Engineer: The target is a DJ-1/PfpI domain-containing protein from Pyrobaculum: MPKALLYVIDTAKRDEYPTLKNFLVKGGYEVDVAVGSRDVNVNYTVDLMTLPSDKLPTLFEEYDAFALAGGFKIYYHVLQKKPPLKIWDLNIDKERLAQLVVEFNRRRKLLIAPMAVPAYVAQLGLLSGRHATVYPVTELIKILRDNKVNFVNKQVVRSENIITVKDITTTSEKEFLAALREKG

The starting minibinder is: SLTQEEKKEILYEKLEPLIKIGKIVFKSGDKESKEAHIFFDMYEKIFMESPGNSELFDILNETVAKELNGQ

The predicted pose of the binder on its target:
């Protein structure tokens, strides 16, 4: 059974991570939930704050897919804007997040990037020349284009090992599962 | 086309219910409550109604920060 690591960065976007988890389970994945800050209150089995760096190679080998639930925190991060609310103070380990995304991609593991997360992946240079979608805010679409991404206005777009999702909360299970089954 | 002051007035009418429920949420500090979910849904809806306008997005965030930080 393939394994997926679902990193829940922020729970403020209602239904984002529960929907993403459900779709992965329906896609045949065993899903482990990861957290990276103490202000994220979900049931988790992976604590990225306490995971030693020498255990990362084991983590990268164990999982076949890496999925991000970025919430509002990732949105402000990619736009380089200060969150307007103290409860959204960016408690993101930025170095660890970049390390996870870059290394899972380098190993050609499946990356699943919903909502604003595709703009973050684009900023890392991992979508250059590829087709991708993003939450349809002009600033996020501009980030994709500034990083040489071919923006496609569809709910789900797969390019090789990377699945981008416009709005996971309105994406059908059928559309998501079809993308999981595509060959890169 | 609307002036900056007219844009702020329209946005403020949408923000008044948001600020009211936000004061409850941030006084309690419980971002998983029913009231918190209502707040975040309202906030997102204003996001969706402000597409392609960075200035309105900044006004939204400045207003929310001004009214709700320190609650």
């Amino acid at each position: 059974m393939p394994k997926a690591l679902l990193y829940v960065i922020d729970t403020a976007k209602r239904d984002e991570y529960p929907t993403l988890k459900n779709f992965l389970v329906k896609g045949g994945y065993e899903v482990d939930v990861a957290v990276g800050s103490r202000d994220v209150n979900v049931n988790y089995t992976v604590d990225l704050m306490t995971l030693p760096s020498d255990k990362l190679p084991t983590l990268f080998e164990e999982y076949d897919a890496f999925a991000l639930a970025g919430g509002f925190k990732i949105y402000y991060h990619v736009l380089q804007k200060k969150p307007p609310l103290k409860i959204w103070d960016l408690n993101i380990d930025k170095e660890r997040l970049a390390q996870l995304v870059v290394e899972f991609n380098r190993r050609r593991k499946l990356l699943i990037a919903p909502m604003a997360v595709p703009a973050y992946v684009a900023q890392l240079g991992l979508l250059s020349g590829r087709h991708a979608t993003v939450y349809p805010v002009t600033e996020l679409i501009k980030i994709l284009r500034d990083n040489k991404v071919n923006f496609v206005n569809k709910q789900v777009v797969r390019s090789e090992n990377i699945i981008t999702v416009k709005d996971i909360t309105t994406t059908s299970e059928k559309e998501f599962l079809a993308a999981l089954r595509e060959k890169g | 086309s609307l002036t900056q002051e007219e844009k702020k007035e329209i946005l403020y009418e949408k923000l008044e219910p948001l600020i009211k429920i936000g004061k409850i949420v941030f006084k309690s500090g419980d971002k998983e409550s029913k009231e918190a979910h209502i707040f975040f849904d309202m906030y997102e809806k204003i996001f969706m109604e402000s597409p392609g306008n960075s200035e309105l997005f900044d006004i939204l965030n400045e207003t929310v920060a001004k009214e709700l930080n320190g609650q």

Analyst: All structures and binding effects here are computed predictions, not measurements.

Engineer: Do the binder changes F26→I and E44→D strengthen binding?

Analyst: No, predicted binding is about equal, so the start remains the working design. F26 in helix 1 touches target L85 and I87, and E44 in helix 2 forms a salt bridge with target K13. Keeping hydrophobicity and charge may suffice, but the variant's placement is uncertain.

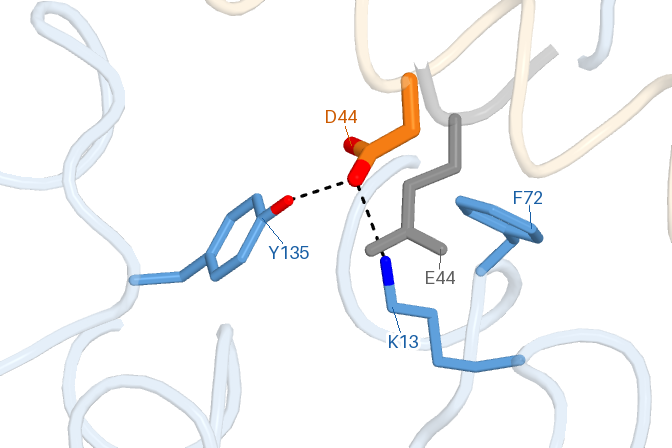
E44→D beside target K13, F72 and Y135, with the old side chain gray, the new orange and target residues blue. In every panel, a dashed line is a polar contact in that particular model; the text goes by what most predictions agree on, which may be fewer bonds.

Engineer: Should I worry about F57→Y with A65→P?

Analyst: Yes, binding is predicted to worsen. In helix 3, F57 lies against target Y75, Y76, L79 and K81, and A65 against target P84. The new contacts are unclear; burying a hydroxyl or putting proline in a helix could each be costly.

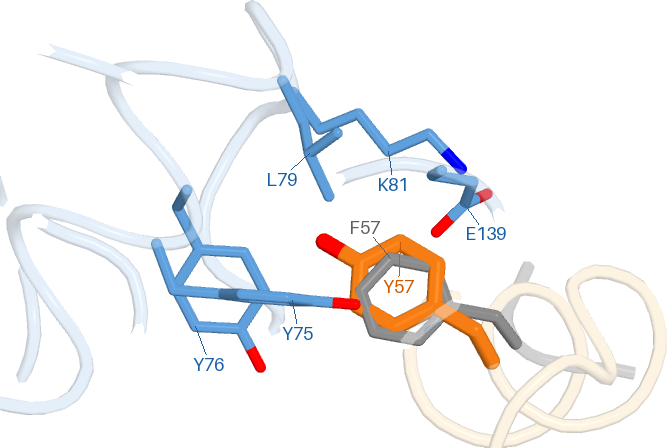
F57→Y beside target Y75, Y76, L79 and K81.

Engineer: True or false: E32→V with F40→L would impair recognition.

Analyst: True, recognition is expected to suffer. Loop residue E32 hydrogen-bonds to target T11, and F40 in helix 2 meets target A12, F72 and W88. No reliable pose emerges, but valine's side chain cannot hydrogen-bond and leucine has no ring, so either could contribute.

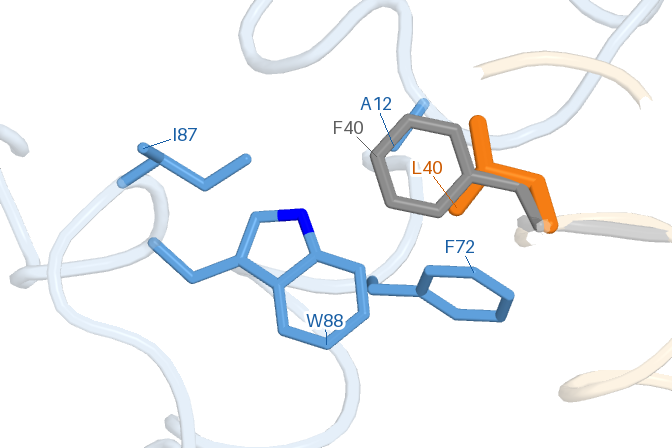
F40→L, overlaid on the earlier pose, beside target A12, F72, I87 and W88.

Engineer: Is D41→I with N61→T worth pursuing?

Analyst: No, modelled binding is worse. D41 in helix 2 pairs with target R14, while N61 in helix 3 hydrogen-bonds to target Y76 and touches P84. Losing the charge or shortening the polar side chain may explain it, though the new geometry is uncertain.

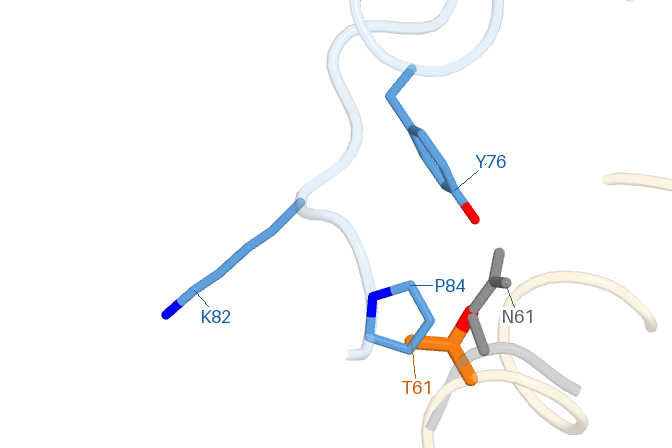
N61→T beside target Y76, K82 and P84.

Engineer: Does L18→F with P51→M leave binding intact?

Analyst: Yes, and predicted binding improves greatly, making this the working design. Loop residue P51 has no steady contact, whereas methionine reaches target Y75 and Y135, plausibly fitting its flexible chain against their rings. Position 18 in helix 1 makes no steady contact either way. The binder also shifts, gaining some contacts and losing others, including its K31 salt bridge to target D39, so neither change earns sole credit.

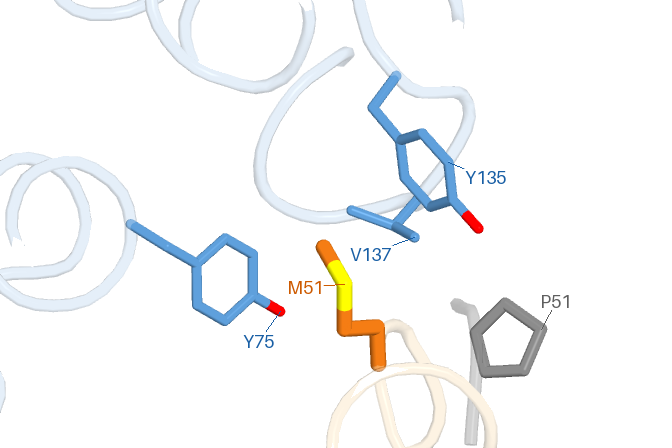
P51→M, with the old binder overlaid on the new pose, beside target Y75, Y135 and V137.

Engineer: Would F40→H with F47→G give me a better binder than I have now?

Analyst: No, a far worse one is predicted. In helix 2, F40 now touches target I87 and W88, and F47 meets target F72, Y75 and Y76. The variant cannot be placed reliably, but histidine is more polar, and glycine removes a ring and may loosen the helix.

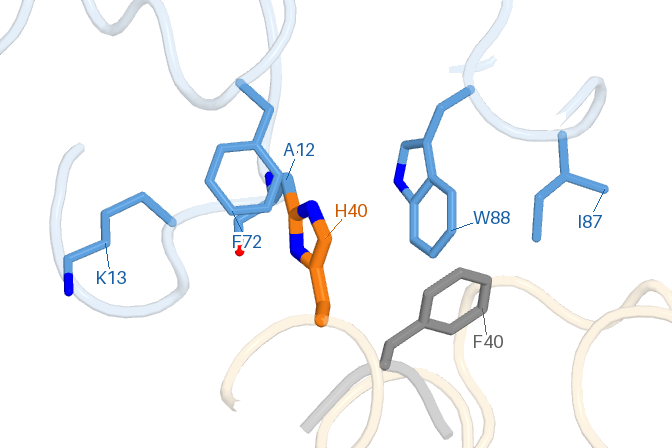
F40→H beside target F72, I87 and W88.

Engineer: Is the S54→G, F57→I variant stronger than the working design?

Analyst: No, it is predicted to be weaker. In helix 3, S54 only grazes target E139, while F57 rests on target Y75, Y76 and K81. Neither replacement holds a contact, and the binder shifts, separating its M51 from target Y75. Poorer coverage of the tyrosines may be responsible.

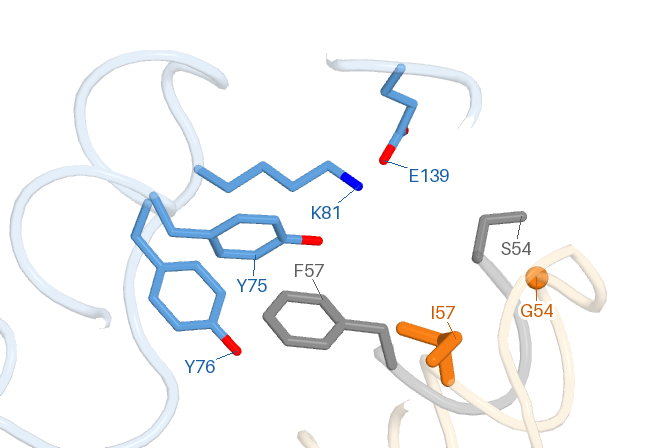
F57→I and S54→G beside target Y75, Y76, K81 and E139.

Engineer: Is H37→L with M51→Y cause for concern?

Analyst: Yes, computed binding falls sharply. In helix 2, L37 settles against target R14, which histidine only brushes. Y51 leaves target Y75 and Y135 for L79, V137 and a hydrogen bond to E139. That may be a poor trade, but this round isolates neither change.

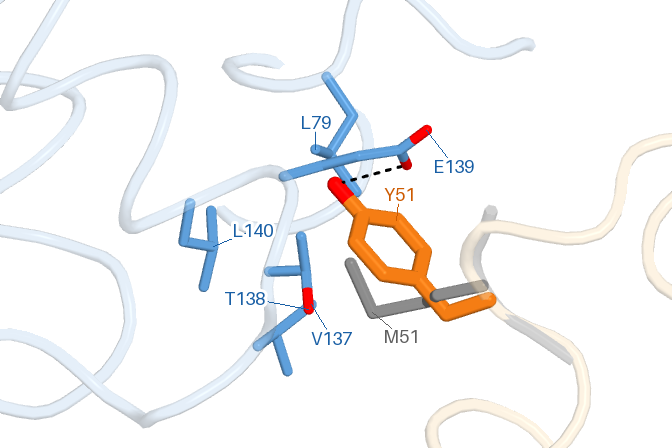
M51→Y, with the old binder overlaid on the new pose, beside target L79, V137 and E139.

Engineer: True or false: H37→W with F57→L would impair recognition.

Analyst: True, according to the prediction. W37 finds no steady partner, L57 keeps only target Y75, and binder D41 loses its salt bridge to target R14. Leucine may cover the tyrosines less well than a flat ring does.

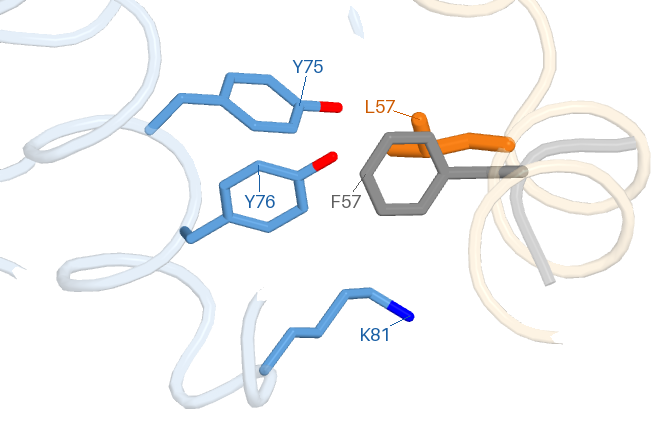
F57→L beside target Y75, Y76 and K81.

Engineer: Is D41→S with E44→I worth taking further?

Analyst: No, expected binding is much worse. This removes the acids that pair with target R14 and K13. The new pose is uncertain, but charge probably matters, which fits the first round's tolerance of aspartate at binder position 44.

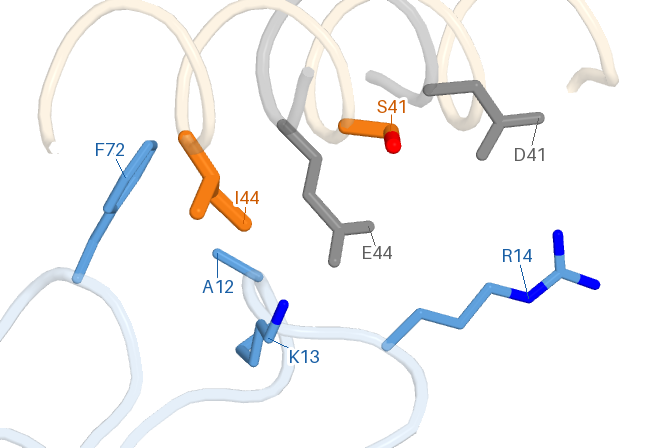
E44→I and D41→S beside target A12, K13, R14 and F72.

Engineer: Does F47→A with M51→F preserve binding?

Analyst: No, predicted binding is severely impaired. Together, binder F47 and M51 cover target F72, Y75, Y76 and Y135. Alanine probably leaves a gap that a ring in the loop cannot fill, though no dependable pose confirms this.

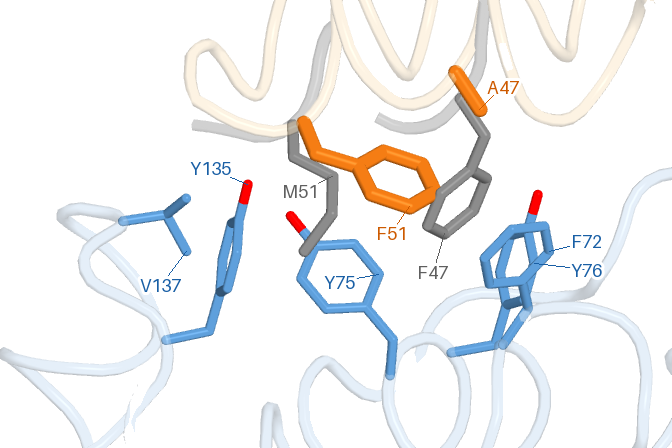
M51→F and F47→A, overlaid on the earlier pose, beside target F72, Y75, Y76 and Y135.

Engineer: Would ordering Y43→A with F57→P get me a better binder?

Analyst: No, a much worse one is expected. Y43 in helix 2 sits against target F72 and W88 and hydrogen-bonds to Y76. The new contacts are unresolved, but both binder rings disappear, and proline may distort helix 3.

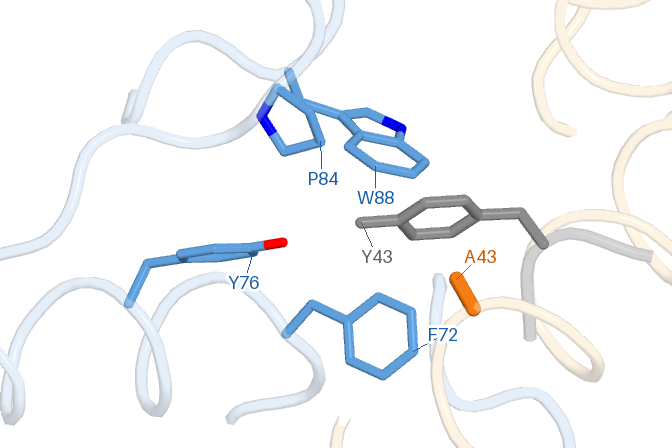
Y43→A beside target F72, Y76, P84 and W88.

Engineer: Does F39→L with N61→I bind more strongly than the working design?

Analyst: No, far more weakly in the prediction. F39 in helix 2 touches target L85, and isoleucine cannot reproduce binder N61's hydrogen bond to target Y76. Without a reliable pose, either change could be responsible.

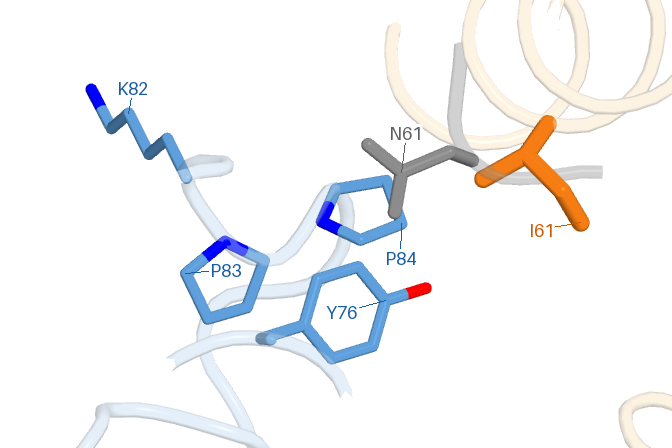
N61→I beside target Y76, K82, P83 and P84.

Engineer: Should I worry about M51→R with S54→L?

Analyst: Yes, binding is predicted to worsen greatly. Arginine puts a charge where methionine meets target Y75 and Y135, and leucine adds hydrophobic bulk near target E139. Either may fit poorly, though their placement is uncertain.

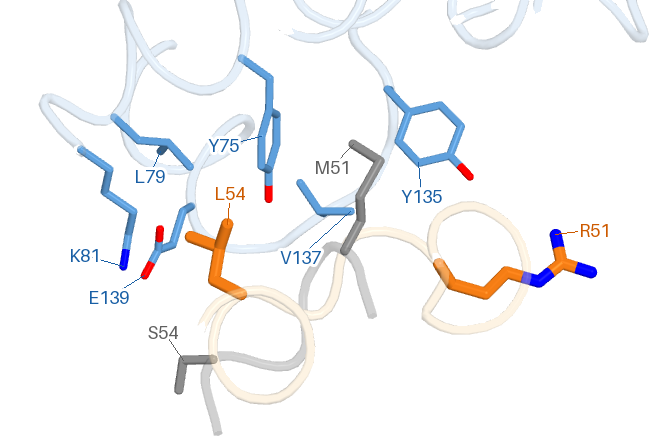
M51→R and S54→L, overlaid on the earlier pose, beside target Y75, Y135 and E139.

Engineer: True or false: H37→L with N69→Q would impair recognition.

Analyst: False; predicted recognition improves greatly, and both changes are kept. H37 grazes target R14 and loop residue N69 grazes target P84 and L85, yet neither replacement makes steady contact. Binder D41 gains packing against target R14, and binder M48 against target F72, but the contacts do not clearly explain so large a gain. H37→L also accompanies M51→Y in round eight, making the tyrosine the likelier problem there.

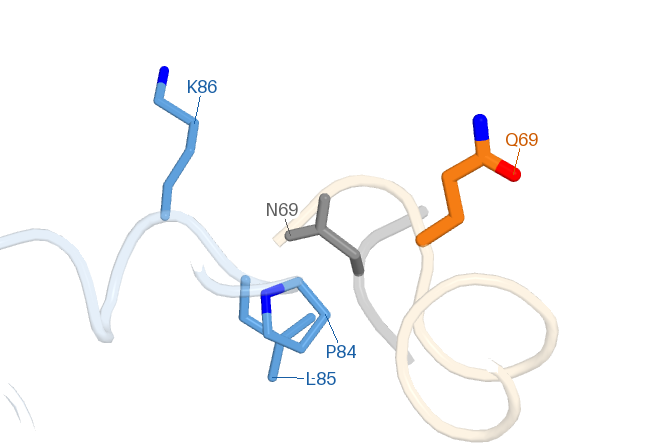
N69→Q beside target P84, L85 and K86.

Engineer: Which design is best overall?

Analyst: The one carrying L18→F, H37→L, P51→M and N69→Q, predicted to bind far better than the start: SLTQEEKKEILYEKLEPFIKIGKIVFKSGDKESKEALIFFDMYEKIFMESMGNSELFDILNETVAKELQGQ

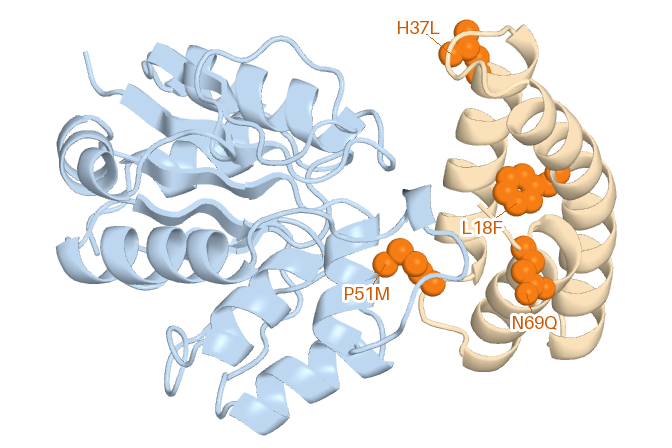
The final complex, with the target pale blue, the binder pale orange and changed side chains as orange spheres.

Engineer: What does this target want from a binder?

Analyst: The predictions favor hydrophobic cover for target F72, Y75, Y76, W88 and Y135, supplied by aromatic binder residues Y43, F47 and F57 and flexible M48 and M51. Binder F18 also reaches target W88 in the final complex, while binder F26, F40 and V64 cover the target's P84–W88 stretch.

They also favor acids at binder positions 41 and 44, facing target R14 and K13, and asparagine at 61 to hydrogen-bond with target Y76. Binder D58 adds a salt bridge to target K81.

They disfavor shrinking the central aromatics, removing those acids, putting glycine or proline in the helices, and placing a ring or positive charge at binder position 51. Because the changes come in pairs, each single-position preference remains an inference.